Substitutions in a minibinder designed against the iron transporter FeoA

The target was FeoA from Burkholderiales, a small protein associated with bacterial ferrous iron uptake. The site comprised an exposed strand, its neighbouring strands and loops, and adjoining helices. All structures and outcomes were computed, and none was confirmed by experiment.

Target sequence, possibly a single domain: MNGAAAAAISLDQLPSHQWATVLDVSRPDEAEERELVLRLTEIGFVPGEVVRIVASGVPGREPLAVRLGHTTFALRRHEAALVRVLPGAAGHG

Starting binder, 86 residues: HNYMVKLRFTVDEETGLVEAEVTAYDENGNYATEVFKVKRGLSEKALARLLNRIGEIWDEAETPEEVAARVAEEIRKEIKKEEEAQ

Predicted complex (target, then binder):
Amino acid sequence: MNGAAAAAISLDQLPSHQWATVLDVSRPDEAEERELVLRLTEIGFVPGEVVRIVASGVPGREPLAVRLGHTTFALRRHEAALVRVLPGAAGHG
Amino acid sequence: HNYMVKLRFTVDEETGLVEAEVTAYDENGNYATEVFKVKRGLSEKALARLLNRIGEIWDEAETPEEVAARVAEEIRKEIKKEEEAQ
Repeated sequence: MNGAAAAAISLDQLPSHQWATVLDVSRPDEAEERELVLRLTEIGFVPGEVVRIVASGVPGREPLAVRLGHTTFALRRHEAALVRVLPGAAGHG
Repeated sequence: HNYMVKLRFTVDEETGLVEAEVTAYDENGNYATEVFKVKRGLSEKALARLLNRIGEIWDEAETPEEVAARVAEEIRKEIKKEEEAQ
């Protein structure tokens, strides 16, 4: 892809009801979030997975209800922020 | 501390009942699961209200078992409210 990687965003910034494909789970410089990154990966946030935000709490748009495949996860915004996604014409489920 | 909640609703085509599955994970990977039957899944509006309750439960609960049980109870309450609104 040309500059498509520049369009990647964090999952917490994804507009509701818009599909996206997981690119990876961010590896921040700080070690404190390493266990969270591993857990997000273990529950299914891996490259190629299709996600969509289907609901959110108020105020602050948190927690986020994130659909991953046939499962919905309730995530805090800071957890979702670690997931990088590419918005686009991913399949729907 | 840092719980995650997984929700799954599966329709039994023969009975029309919905199997609800709630799993709560703690920050160490320990988890607890509640499975139960309900007459319907959650509307988007009900899911949004549930999310606000999950946020409160996350801040209060001490175990993944407590989170899963309390979220399951909230799901039952939300579905009951929607039944009465019909």

In the starting model, the binder's first strand paired with target Thr72 and Ala74, and its first helix lay across target Ala55, Pro63 and Ala65. Every substitution was in the binder, and each trial was compared with the current lead, initially the starting design.

Trial 1, p.Val5Ser + p.Lys6Glu + p.Gly29Asp + p.Asn52Arg, left predicted affinity about level and was not retained. On the first strand, Ser5 preserved the backbone hydrogen bond to target Ala74, and Glu6 still lay against target Thr71 and Phe73. Asp29 formed a salt bridge with target Arg39 but approached the like-charged Glu35, effects that may have cancelled. Arg52 traded a hydrogen bond to target Val58 for contact with Gly57.

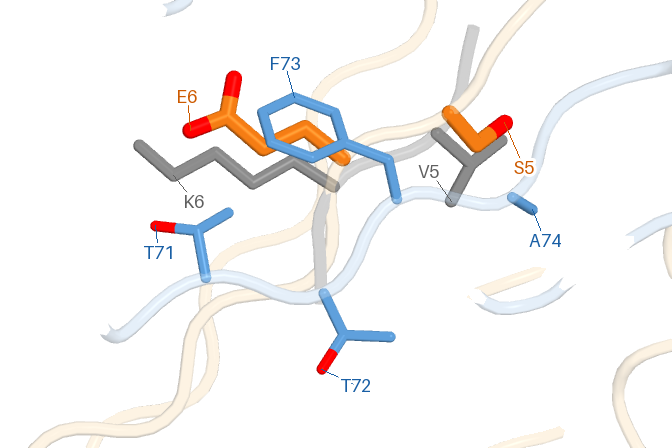
Binder p.Lys6Glu and p.Val5Ser beside target Thr71 to Ala74, with old side chains gray, new ones orange and target residues blue. In every panel, a dashed line is a polar contact in that particular model; the text counts only contacts that most of the models share.

Trial 2, p.Met4Phe + p.Tyr25Ile + p.Glu44Asp + p.Leu51Ile, also made little difference to the prediction and was set aside. Phe4 kept methionine's contacts with target Arg39, Leu40, Leu75 and Glu79 and added Leu36 and Ile43, while Ile51 lost target Ala55. The largely hydrophobic patch around binder position 4 appeared to tolerate an aromatic ring.

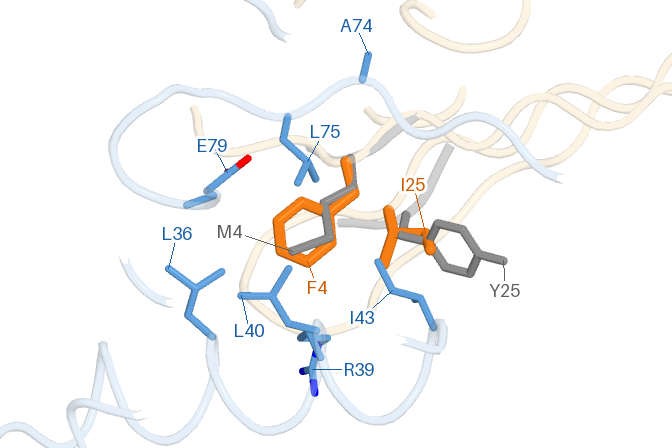
Binder p.Met4Phe and p.Tyr25Ile with target Leu36, Leu40, Ile43 and Leu75.

Trial 3, p.Met4His + p.Glu27Asp + p.Leu47Val + p.Trp58Gln, fell far behind in the prediction and was dropped. The model could not place this variant reliably. Binder Met4, Leu47 and Trp58 had all supplied nonpolar packing, so their joint replacement by smaller or more polar residues was a plausible cause.

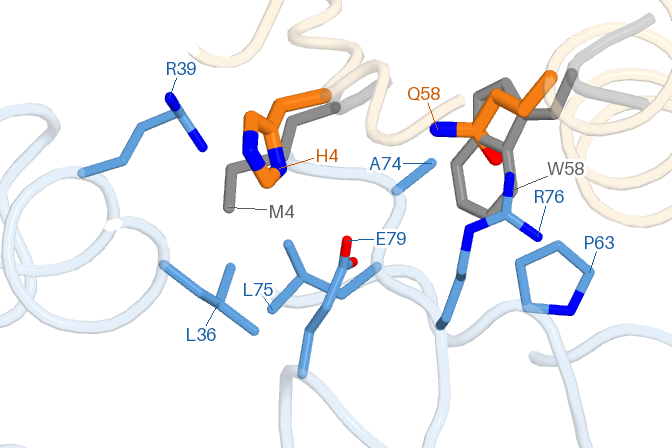
Binder p.Met4His and p.Trp58Gln, laid onto the earlier pose, near target Leu36, Pro63, Leu75 and Arg76.

In trial 4, p.Glu27Trp raised predicted affinity and became the current lead. The glutamate, in a binder loop, had only grazed target Glu35 and Arg39. Tryptophan rested against target Glu32, Leu36, His78 and Glu79, suggesting that a broad, uncharged ring suited this acid-rimmed surface better than another carboxylate.

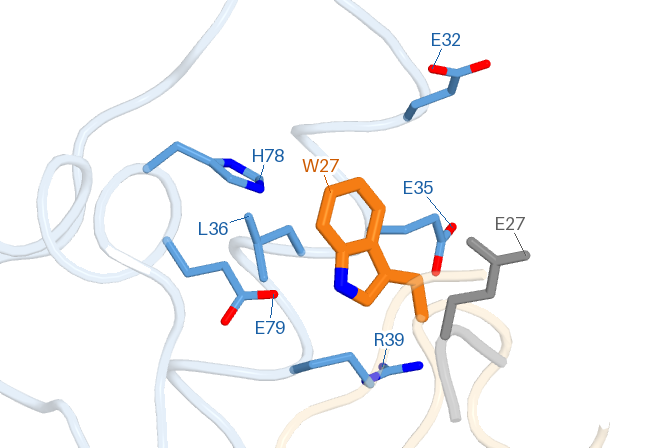
Binder p.Glu27Trp among target Glu32, Leu36, His78 and Glu79.

Trial 5, p.Leu7Ser, was less likely to bind, by the model, and was discarded. Serine kept the strand pairing with target Thr72 and even added a hydrogen bond to its backbone, so the contacts did not explain the decline. Leucine may have helped support the binder's own fold.

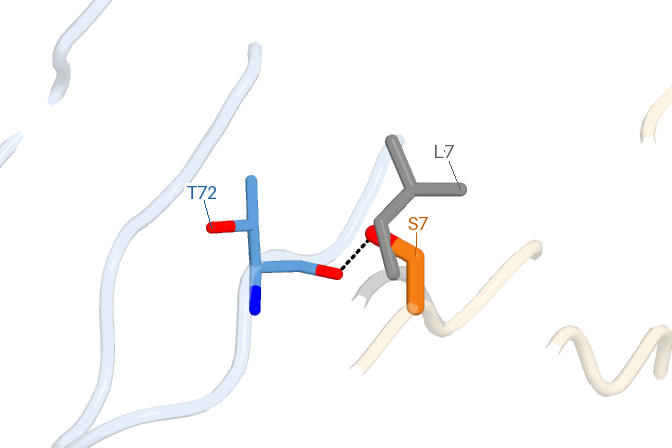
Binder p.Leu7Ser beside target Thr72.

With p.Arg8Leu in trial 6, predicted affinity was essentially unchanged, and the current lead stood. Arginine had skimmed target His70 and Thr71, whereas leucine settled against His70. This strand position apparently did not need a charge.

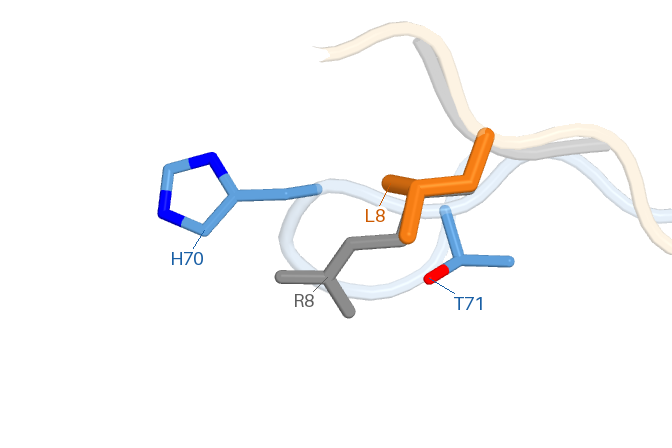
Binder p.Arg8Leu beside target His70 and Thr71.

Trial 7, p.Lys6Leu + p.Arg8Leu + p.Ala48Leu + p.Trp58His, came out far behind in the prediction and was abandoned. No dependable binding pose emerged. Since p.Arg8Leu alone had been neutral, suspicion fell on the other substitutions, including the removal of the tryptophan that had covered target Pro63, Ala74, Leu75 and Arg76.

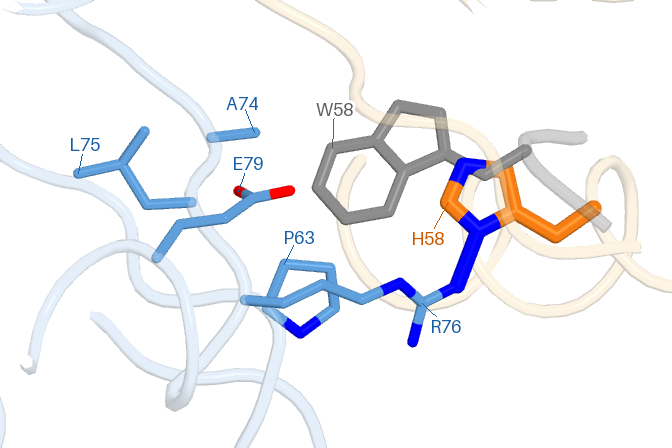
Binder p.Trp58His near target Pro63, Ala74, Leu75 and Arg76.

In trial 8, p.Met4Arg sharply lowered predicted affinity and was not kept. In the current lead, methionine touched target Leu36, Arg39, Leu40, Ile43 and Leu75, but arginine retained only Leu75. A positive charge was probably ill suited to a hydrophobic patch bordered by the target's own arginine.

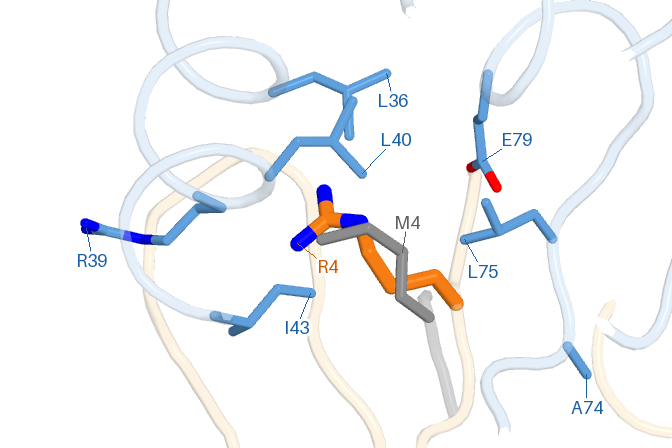
Binder p.Met4Arg with target Leu36, Arg39, Leu40, Ile43 and Leu75.

Trial 9, p.Asn2Ser + p.Lys6Arg + p.Leu47Tyr + p.Asn52Ile, was much less likely to bind, by the model, and the current lead remained. Arg6 preserved lysine's contacts. However, Tyr47 gave up leucine's packing against target Ala55 and Ala65, Ile52 lost the hydrogen bond to the target Val58 backbone, and binder Trp27 lost target His78. Weaker seating of the binder helix may have contributed.

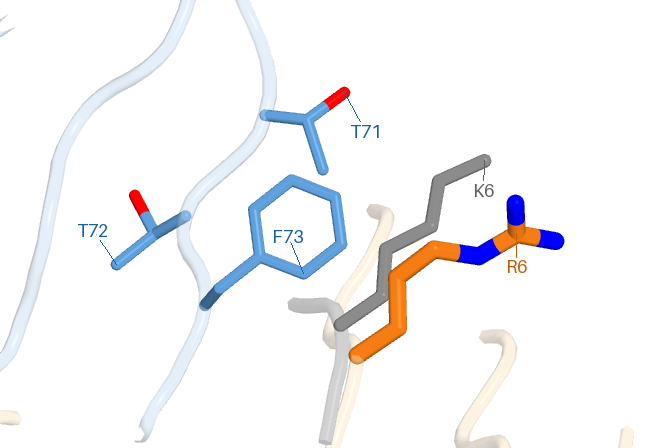
Binder p.Lys6Arg beside target Thr71, Thr72 and Phe73.

Trial 10, p.Gly29Trp + p.Trp58Gln, drew level with the current lead in the prediction and did not replace it. Gln58 exchanged tryptophan's broad packing for a hydrogen bond to the target Ala74 backbone. Trp29, on the third strand, lay against target Arg39 and hydrogen-bonded to Glu35, possibly compensating. Binder Trp58 was therefore dispensable in at least this combination.

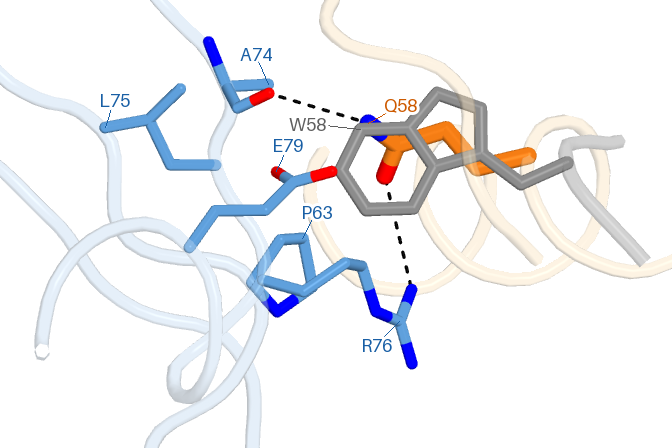
Binder p.Trp58Gln near target Pro63, Ala74, Leu75 and Arg76.

For trial 11, p.Leu7Glu + p.Glu44Asp + p.Leu47Phe + p.Leu51Ala, predicted affinity was far lower, and the variant was dropped. Its position on the target was uncertain. The set placed a charge in the pairing strand and replaced both helix leucines that had covered target Ala55 and Ala65, but no individual cause could be isolated.

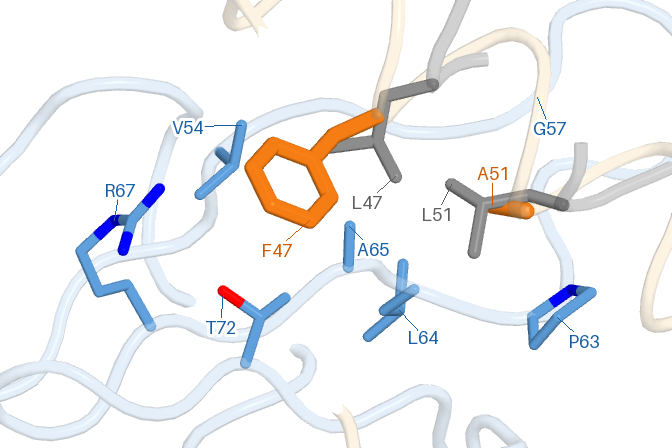
Binder p.Leu51Ala and p.Leu47Phe near target Val54, Pro63, Ala65 and Thr72.

Trial 12, p.Met4Ile + p.Ala48Val, came out ahead in the prediction and was carried forward as the current lead. Ile4 kept target Leu40, Ile43 and Leu75 while releasing Leu36 and Arg39, and Val48, like alanine before it, only brushed the target. Added contact thus did not account for the gain. Isoleucine's preference for strands may have helped, although the substitutions were not tested separately.

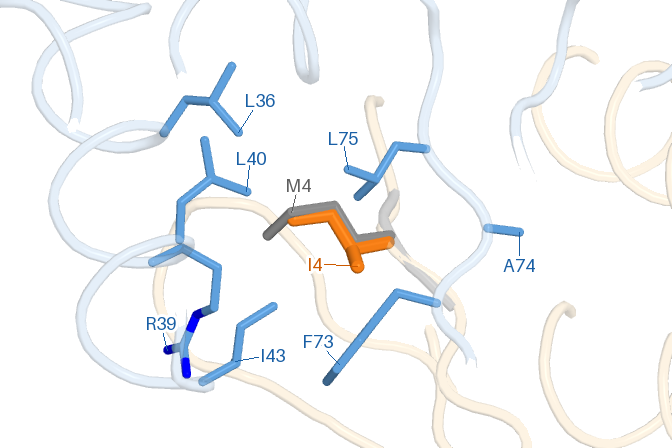
Binder p.Met4Ile with target Leu40, Ile43 and Leu75.

Trial 13, p.His1Ser + p.Arg8Leu + p.Trp27Tyr + p.Ile79Val, was more likely to bind, by the model, and became the current lead. Tyr27 kept the contact with target Leu36 and the hydrogen bond to Glu79, gave up Glu32 and His78, and added a backbone hydrogen bond to Arg39. The backbone of Ser1 bonded to target Arg76, Leu8 traded a hydrogen bond to target Thr71 for packing against His70, and Val79 made no lasting target contact. The benefit could be assigned only to the set.

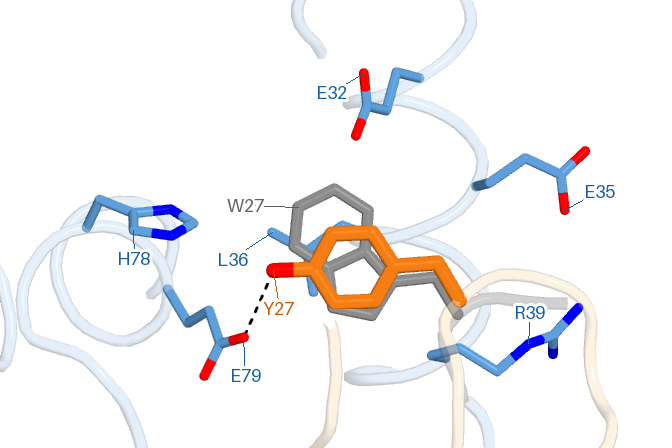
Binder p.Trp27Tyr among target Leu36, Arg39, His78 and Glu79.

Trial 14, p.Glu44Leu + p.Leu47Ile + p.Leu51Ile + p.Ile54Lys, had much lower predicted affinity and was set aside. Leu44 gained packing against target Val54, but both new isoleucines lost Ala55, and Lys54 no longer engaged target Ala74. Binder Ser1, Leu8 and Tyr27 also lost contacts, suggesting that remodelling the helix face had disturbed the wider interface.

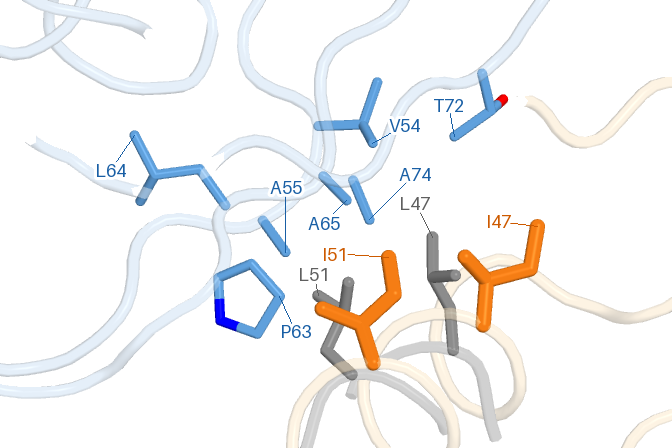
Binder p.Leu51Ile and p.Leu47Ile near target Ala55, Pro63, Ala65 and Ala74.

In trial 15, p.Tyr27Arg came out behind in the prediction and was not adopted. Tyrosine's packing and hydrogen bonds disappeared, leaving only glancing contact with target Glu35 and Arg39. Despite the nearby target glutamates, a positive charge seemed a poor replacement for the ring.

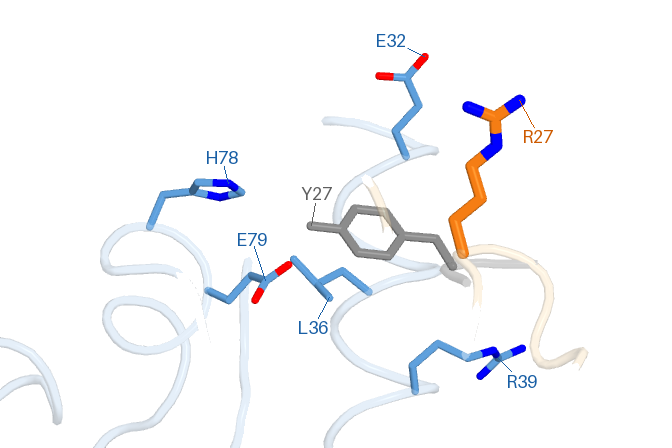
Binder p.Tyr27Arg near target Leu36, Arg39 and Glu79.

Trial 16, p.Tyr3Asn + p.Leu7Tyr + p.Tyr27Leu + p.Gly29Glu, lowered predicted affinity and was discarded. Asn3 gained a backbone hydrogen bond to target Arg76, and Tyr7 added packing against target Thr72. Those gains were perhaps outweighed, since Leu27 held only target Leu36, Glu29 approached the like-charged target Glu42, and binder Asp59 lost its salt bridge to target Arg76.

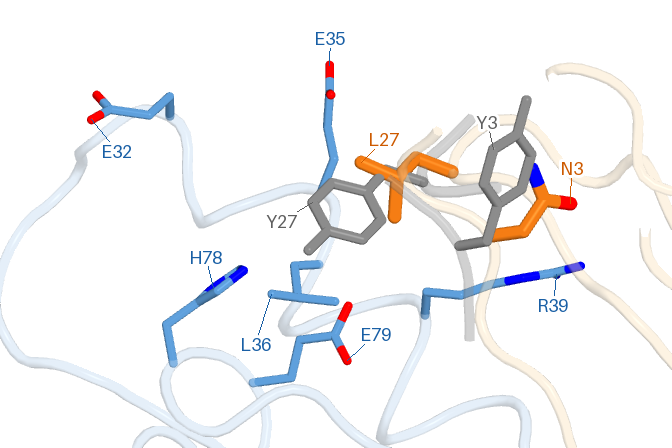
Binder p.Tyr27Leu and p.Tyr3Asn near target Leu36, Arg39 and Glu79.

Trial 17, p.Tyr3Leu + p.Leu47Tyr, was less likely to bind, by the model, and left the current lead in place. Binder position 3 remained peripheral, while Tyr47 replaced firm contact with target Ala55 by light contact with Ala55, Ala65 and Thr72. As in trial 9, the ring appeared to fit less well than leucine, though it was never tested alone.

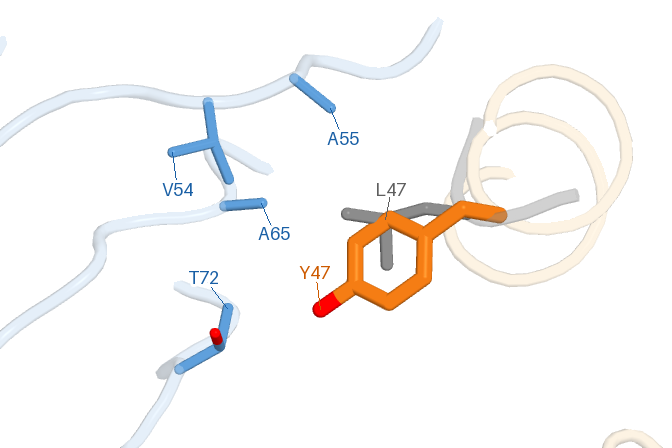
Binder p.Leu47Tyr near target Val54, Ala55, Ala65 and Thr72.

In trial 18, p.Asn2Ser had no appreciable effect on the prediction and was not retained. Asparagine had only grazed target Glu32 and Arg76, and serine made no persistent contact, consistent with a minor role for this loop position.

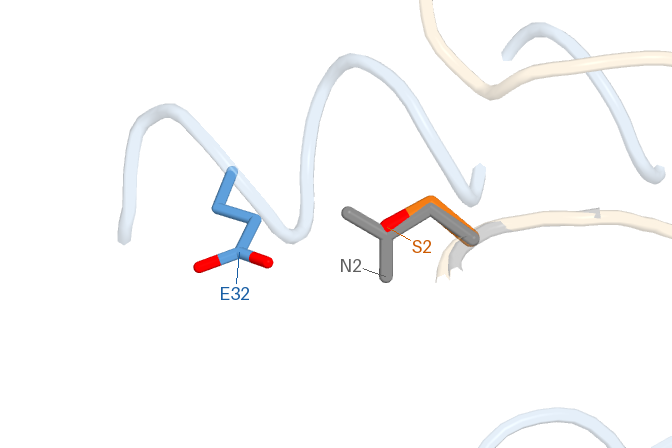
Binder p.Asn2Ser near target Glu32.

The best design was that of trial 13, which finished far ahead of the start in the prediction, with a confidently modelled interface. Its net changes were p.His1Ser + p.Met4Ile + p.Arg8Leu + p.Glu27Tyr + p.Ala48Val + p.Ile79Val.

Final binder: SNYIVKLLFTVDEETGLVEAEVTAYDYNGNYATEVFKVKRGLSEKALVRLLNRIGEIWDEAETPEEVAARVAEEIRKEVKKEEEAQ

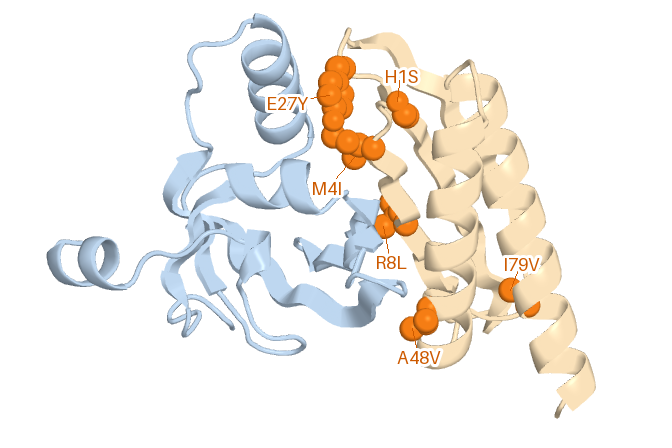
The final complex, with the target pale blue, the binder pale orange and side chains that differ from the start as orange spheres.

Overall, the predictions favored a binder strand paired through positions 5 and 7 with target Ala74 and Thr72, with leucine kept at position 7. They favored a hydrophobic side chain such as isoleucine at binder position 4, against target Leu40, Ile43 and Leu75, and an aromatic one, tyrosine or tryptophan, at position 27, against target Leu36 and Glu79. On the binder helix, the preferred designs kept Leu47, Leu51 and Ile54 over the target's small nonpolar residues, together with Trp58 and the salt bridge from Asp59 to target Arg76, although Ile51 and Gln58 were each tolerated in one combination. Binder positions 2 and 8 were permissive in the substitutions tried. The predictions argued against arginine at position 4, a charged residue at position 27 and serine at position 7. They also argued against replacing Leu47, though that evidence came only from combined substitutions.